The surface this nanobody covers is mostly helical. One helix of the target offers a tyrosine, a histidine and a pair of leucines among polar neighbours, and another adds an asparagine at the side of the patch. The target is a putative Fis family transcriptional regulator from Shewanella, possibly just one domain of it.

Target sequence: MKKSDKKIEHNIREALTQVCETALENVEGFEWLTHRVHYGNVAGSIQITCVFGSSSELSSAKSAQHDEYLYQLIKLALSSIDIDIKDIKRHVSFECEDPYTKSKRTLCDVSDLA

Starting nanobody: QVQLVESGGGLVQTGGSLRLSCAASGRTFSIAAMGWFRQAPGKEREFVSSIRLDVDLPFYANSVKGRFTISRDNAKNTVYLQMNSLKAEDTAVYYCAAAKKATGFLSNPSKYDYWGQGTQVTVSS

In silico complex, binder last:
């Protein structure tokens, strides 16, 4: 990993950690998030997955438009580190944590492709 | 410990426009969302619009989408409701409301901790 890639990854992790902390306080059912990115094309490749504790909690959050809140929160956080996303909804997905993986929850810092 | 003062109501003809203002004062740093509700005589108070202040994200009741716009003055804890293409069914007392937390449904009046006294909007044909 290049030195510049490590700096970009650090900035992404810090920005998304703040998103995660804000979401934990404001979005019922939100549990954690993770991201993936290819450093050759950060703005085009970044993917954020927001994980909820159950399918019913995710459905409730969408009905209350908390998904729209999360989109905007992430877009602003990435913009604060000079990552400008045109269509944030193409870069954010929502999943439910299954019961097996709850005890292995990794807070906001996990990246599978860093 | 938050006071809300509405202004801008009045009498207007069908198709006309009005702009409502709601100024918040007091401990406004604790406010996560502000919104507008309305109540016509003999009806329940109904949601009109709200805005999440940290991301300036607006929400609208289906009956006002495309006609009403909520906005705010970032420097002054003031929200506005621009009401265009007004109809007789928009006649009501309009209430400003503020919520400490933006959890759950912001269309639900029970989520709002502070309320203004209301301003009358009358739309005549």

Residues are numbered sequentially along each chain, not by an antibody scheme. All structures and binding effects here are computed, and none has been measured.

At the start, the binder's CDR2 loop gathers around target Y69, while CDR3 reaches target N26, S63, A64 and H66. Each mutant is built from, and compared with, the best design so far, called the reference.

The first mutant combines V55P, G104A and F105E. In CDR2, V55 rests against target Y69, Q72, L73 and L76. In CDR3, the G104 backbone hydrogen-bonds to target H66, and F105 lies on target S63 and A64. The edits leave the binder's predicted hold much looser than the reference's, and are dropped. No reliable bound pose emerges. Proline may distort CDR2, or alanine may crowd the glycine's place, but the effects cannot be separated.

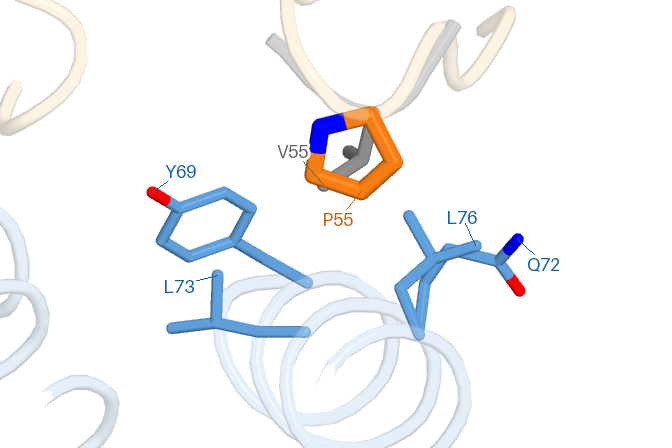
V55P beside target Y69, Q72, L73 and L76, with the old side chain gray, the new one orange and target residues blue. Each close-up shows one of several predicted models, with close polar atoms joined by dashes; a bond that most other predictions lack is treated as absent in the text.

Next come R52I, A102L and F105A. In CDR2, R52 hydrogen-bonds to target H66 and leans on Y69. In CDR3, A102 only grazes target N26 and H66, and F105 covers S63 and A64. Versus the reference, this variant is predicted to be the stronger binder, and it becomes the new reference. I52 keeps the Y69 contact without the hydrogen bond, A105 keeps A64, and binder T103 eases off N26. L102 now sits against target N26, H66 and Y69, and its backbone hydrogen-bonds to those of N26 and E28. Leucine plausibly fills unused space between the helices, though the gain belongs to the three edits together.

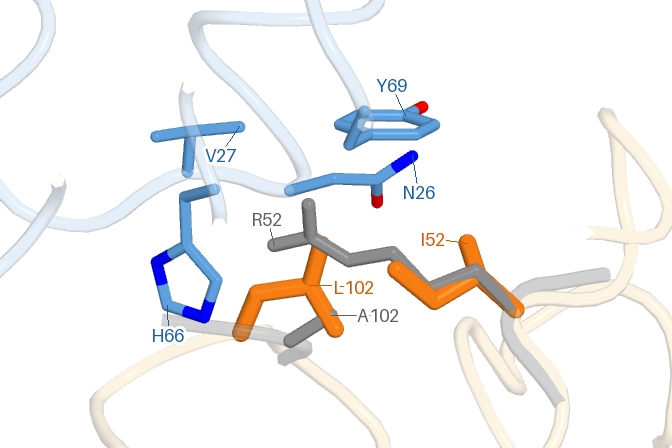
A102L and R52I with target N26, V27, H66 and Y69.

L102P, T103A and G104S rewrite a stretch of CDR3. L102 makes the contacts just described, T103 brushes target E28 and H66, and G104 bonds to H66. In our computational screen, the trio is predicted to weaken binding greatly, so the reference stands. The mutant cannot be placed with confidence. Proline lacks a backbone NH and restricts the chain, which may disrupt this loop, but serine could also contribute.

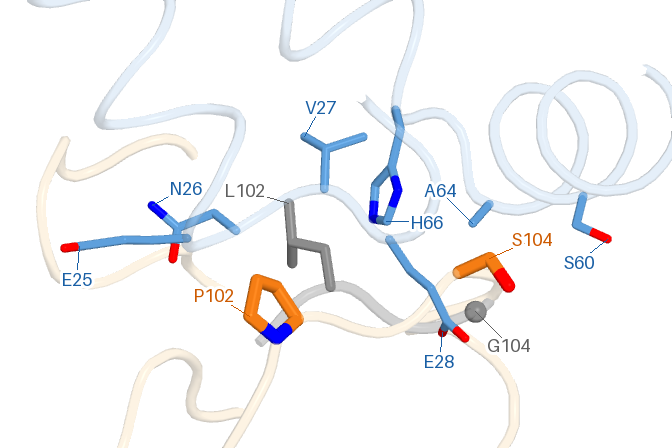
L102P and G104S with target E25, N26, V27, E28, S60, A64 and H66.

A32H changes a CDR1 alanine that just reaches target N26. It leaves the modelled hold looser and is not kept. Histidine makes no more contact than alanine did. Meanwhile binder L102 loses its backbone bond to N26 and trades its packing against H66 for a backbone hydrogen bond. The polar ring seems to disturb CDR3 while adding little of its own.

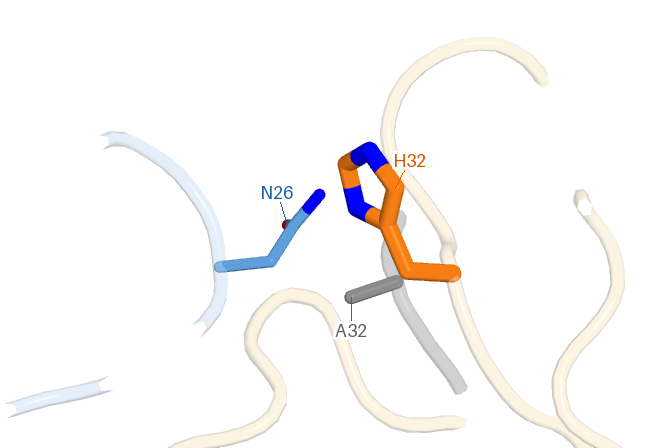
A32H beside target N26.

Another mutant carries D54Y, F59V and K101H. In CDR2, D54 lies against target Y69 and hydrogen-bonds to it, and F59 rests on target Q65. K101 in CDR3 skims target E25 and N26. Versus the reference, this variant is expected to be a far weaker binder, and it is discarded. It has no dependable pose. Replacing the small aspartate beside Y69 with a bulky ring is one possible cause.

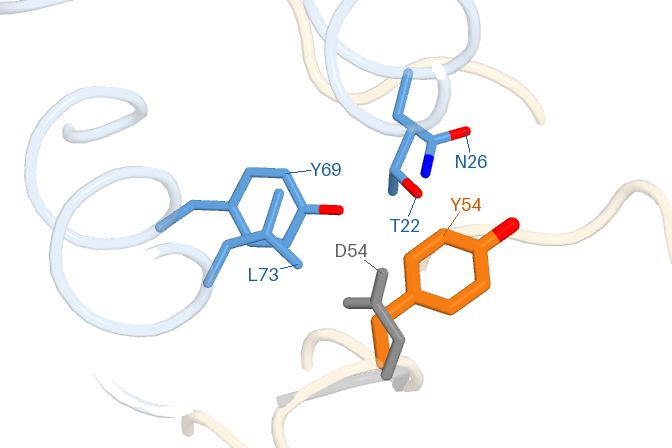
D54Y with target T22, N26, Y69 and L73.

D54I alters that same partner of target Y69 on its own. The screen predicts much weaker binding, and aspartate stays. Again no convincing complex forms. Isoleucine's side chain can pack but cannot accept a hydrogen bond, which suggests that the polar link to the tyrosine matters.

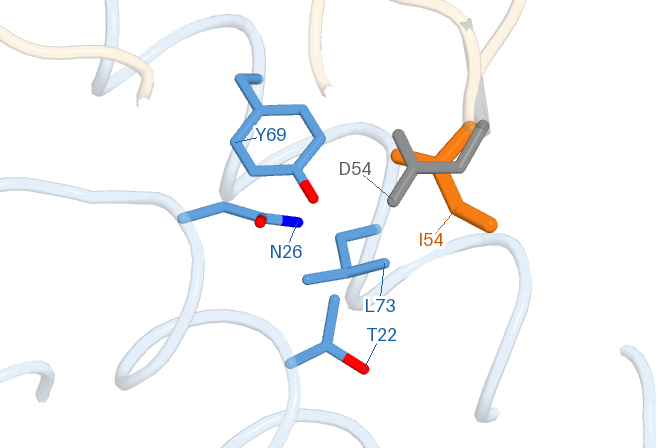
D54I with target T22, N26, Y69 and L73.

L102F puts an aromatic ring where leucine meets target N26, H66 and Y69. It leaves the predicted hold about as it was, so the reference keeps leucine. Phenylalanine touches the same residues, but its backbone bonds to H66 instead of N26 and E28. Binder G104 loses its bond to H66, and A105 its contact with A64. The site apparently accepts a larger hydrophobic group, whose packing may offset the lost interactions.

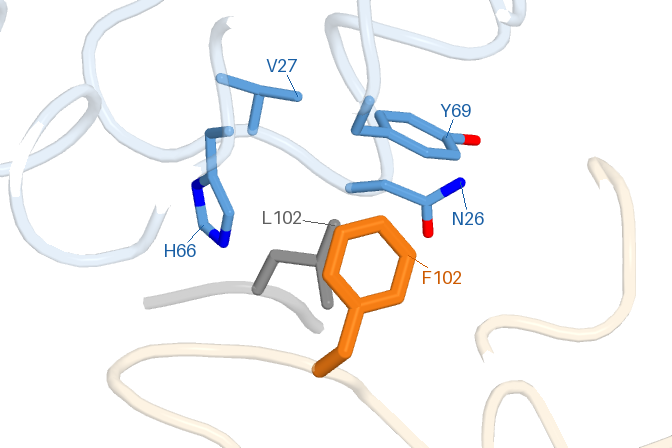
L102F with target N26, V27, H66 and Y69.

K101R replaces the lysine that lightly touches target E25 and N26. Versus the reference, the variant is predicted to be about an equally good binder, and it is not adopted. Arginine gains a hydrogen bond to the backbone of E25. Such a bond may bring little if it merely replaces bonds to water.

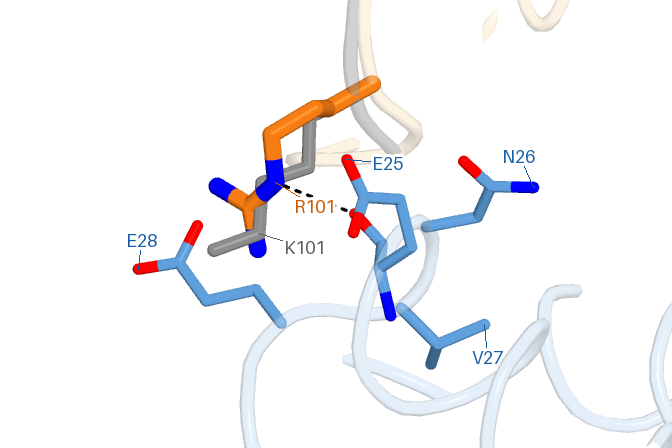
K101R with target E25, N26, V27 and E28.

L102D swaps the leucine lying against target N26, H66 and Y69 for a short, charged residue. Computationally, it weakens binding sharply, and it is set aside. No trustworthy pose is found. A likely reason is that a carboxylate is costly to strip of water and cannot replace leucine's nonpolar packing.

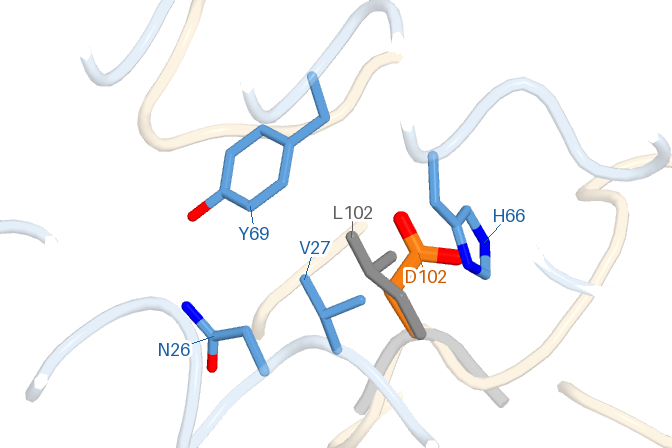
L102D with target N26, V27, H66 and Y69.

L102P now appears alone, at the residue whose backbone pairs with target N26 and E28. It leaves the computed hold far looser, and leucine remains. The model settles on no clear pose. Phenylalanine gave up those backbone bonds at no evident cost, so proline probably does more, bending the loop and withdrawing the side chain that reaches H66 and Y69.

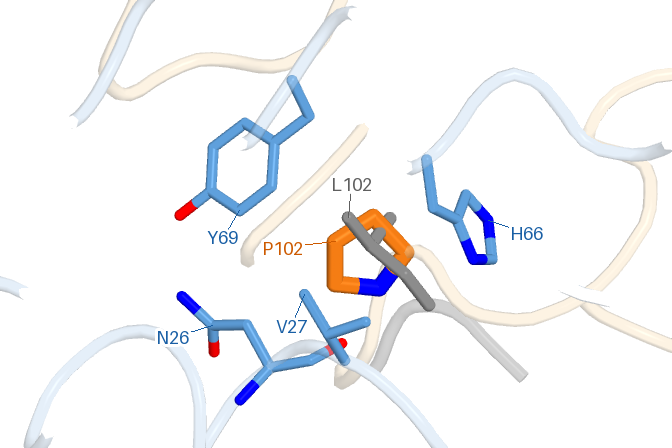
L102P with target N26, V27, H66 and Y69.

P58T changes a CDR2 proline that has no lasting contact with the target. Versus the reference, this variant is modelled as the stronger binder and takes its place. Threonine makes no steady contact either, although binder A32 now settles against target N26. The contacts do not readily explain the gain. Removing proline's constraint between binder L57 and F59 may let the nanobody seat differently.

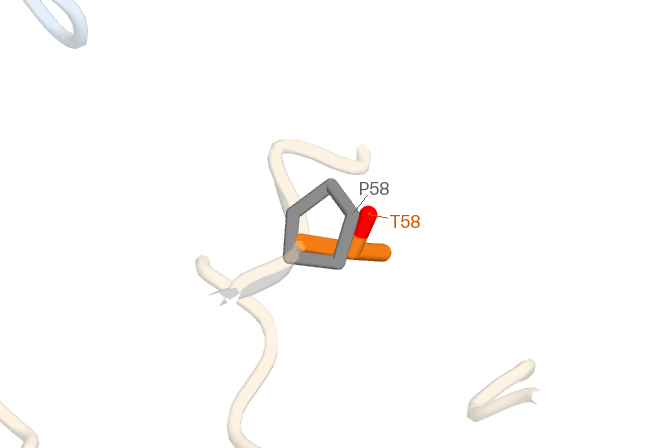
P58T, with no target residue near enough to be drawn.

F59Y, L102I and G104S arrive together. F59 lies on target Q65, L102 nestles among target N26, V27, H66 and Y69, and G104 bonds to H66. Our screen predicts a large loss of binding, and none of the edits is retained. There is no credible pose to inspect. Each change looks modest, but isoleucine branches next to the backbone and serine adds a side chain where there was none, so either might strain CDR3.

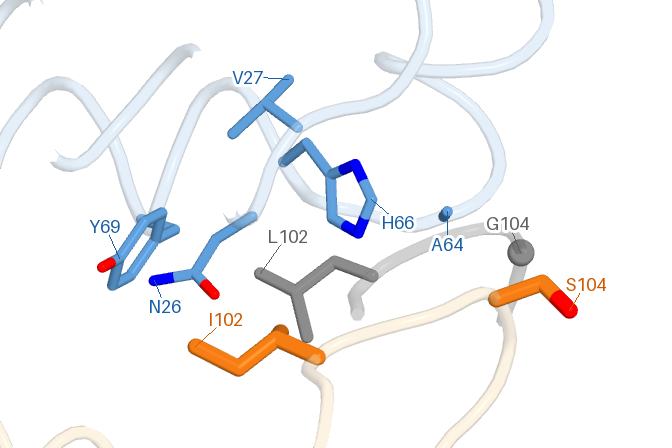
L102I and G104S with target N26, V27, A64, H66 and Y69.

I52W, D54G and L57D alter three CDR2 residues that touch target Y69, with L57 also meeting E68. They leave the predicted hold much looser, and the reference is unchanged. The bound arrangement is uncertain. Tryptophan may be too large, glycine gives up the side-chain hydrogen bond, and the new aspartate may repel E68.

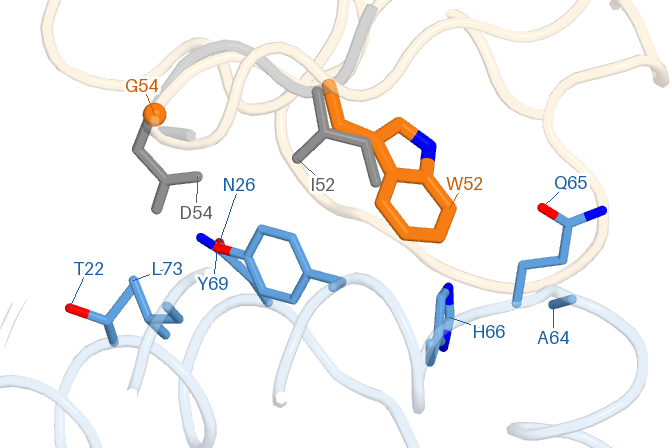
I52W and D54G with target T22, N26, A64, Q65, H66, Y69 and L73.

G104N changes only the glycine whose backbone bonds to target H66. Versus the reference, the variant is expected to bind far more weakly, so glycine stays. No well-defined complex results. The mutants containing alanine or serine here fared similarly, albeit alongside other edits. The loop may need glycine's small size or its unusual backbone angles.

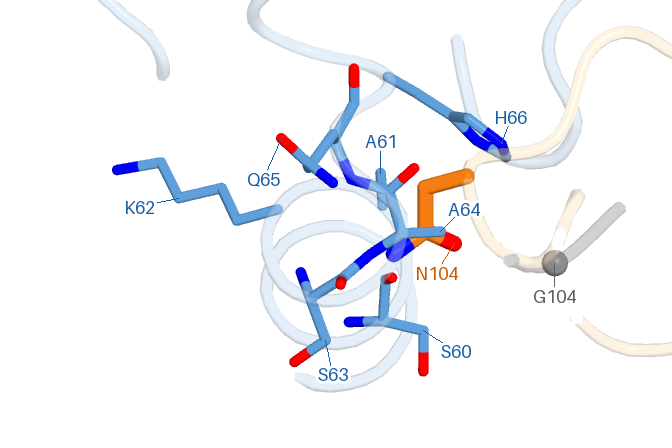
G104N with target residues S60 through H66.

I52L exchanges the isoleucine resting on target Y69 for its isomer. In the screen, it is predicted to weaken binding severely, and it is not carried forward. Without a reliable pose, contacts cannot explain so large an effect. Branching may matter in this setting, although arginine was accommodated here in the starting design.

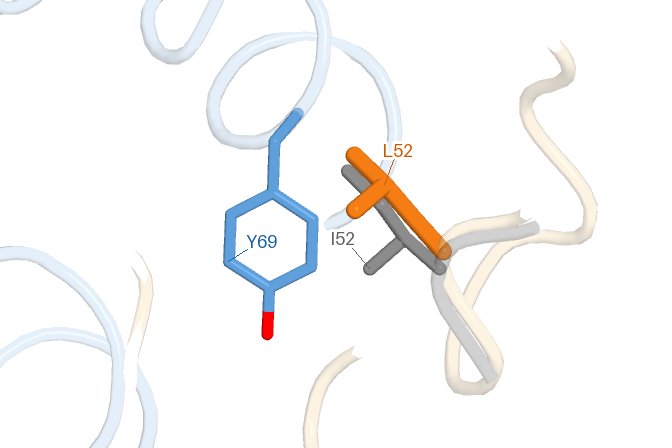
I52L beside target Y69.

A32L enlarges the CDR1 alanine that now lies against target N26. It leaves the predicted hold much tighter, and the mutant becomes the reference. L32 rests on N26, while binder L102 stops packing there but keeps its backbone bonds. A flexible, nonpolar side chain may fit this edge better than alanine or histidine's flat, polar ring, though histidine was tried before P58T was present.

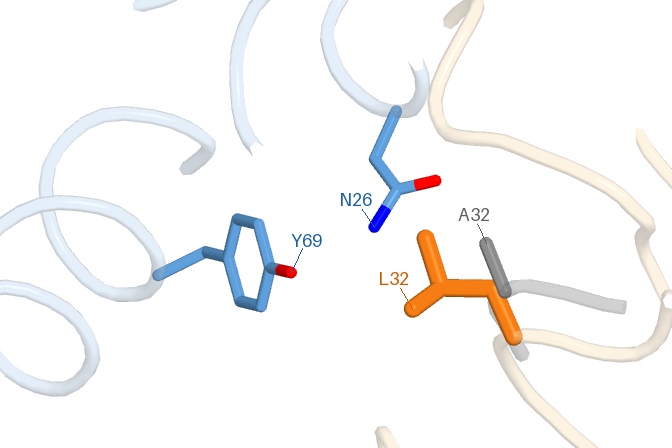
A32L with target N26 and Y69.

This design is the best overall. It carries A32L, R52I, P58T, A102L and F105A, and is predicted to bind far more strongly than the start, with a confidently modelled interface.

Final nanobody: QVQLVESGGGLVQTGGSLRLSCAASGRTFSILAMGWFRQAPGKEREFVSSIILDVDLTFYANSVKGRFTISRDNAKNTVYLQMNSLKAEDTAVYYCAAAKKLTGALSNPSKYDYWGQGTQVTVSS

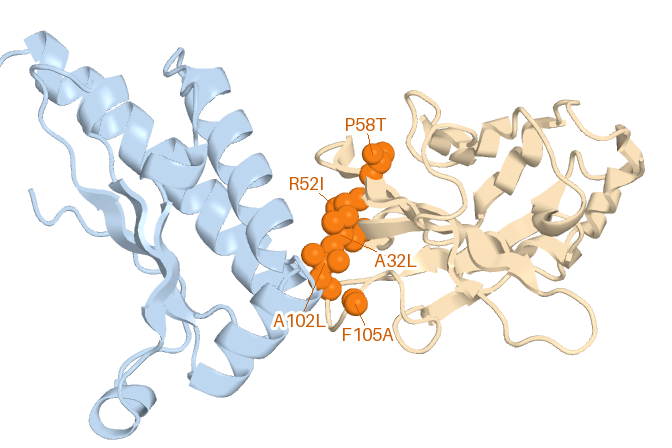
The whole final complex, with the target pale blue, the binder pale orange and side chains that differ from the start as orange spheres.

For this target, the predictions favor a binder that surrounds Y69 with aliphatic side chains and a small hydrogen-bonding partner, supplied here by I52, V55, L57 and D54. Binder V55 extends the contact to target Q72, L73 and L76, and F59 covers Q65, though V55, L57 and F59 were never edited alone. In CDR3, they favor leucine or phenylalanine at 102, against target H66 and Y69, and glycine at 104, while lysine and arginine serve about equally at 101. They also favor leucine at 32, against target N26, and threonine over proline at 58. The changes to avoid are aspartate or proline at 102, a side chain at 104, histidine at 32, a purely nonpolar residue at 54, and even the seemingly mild swap to leucine at 52.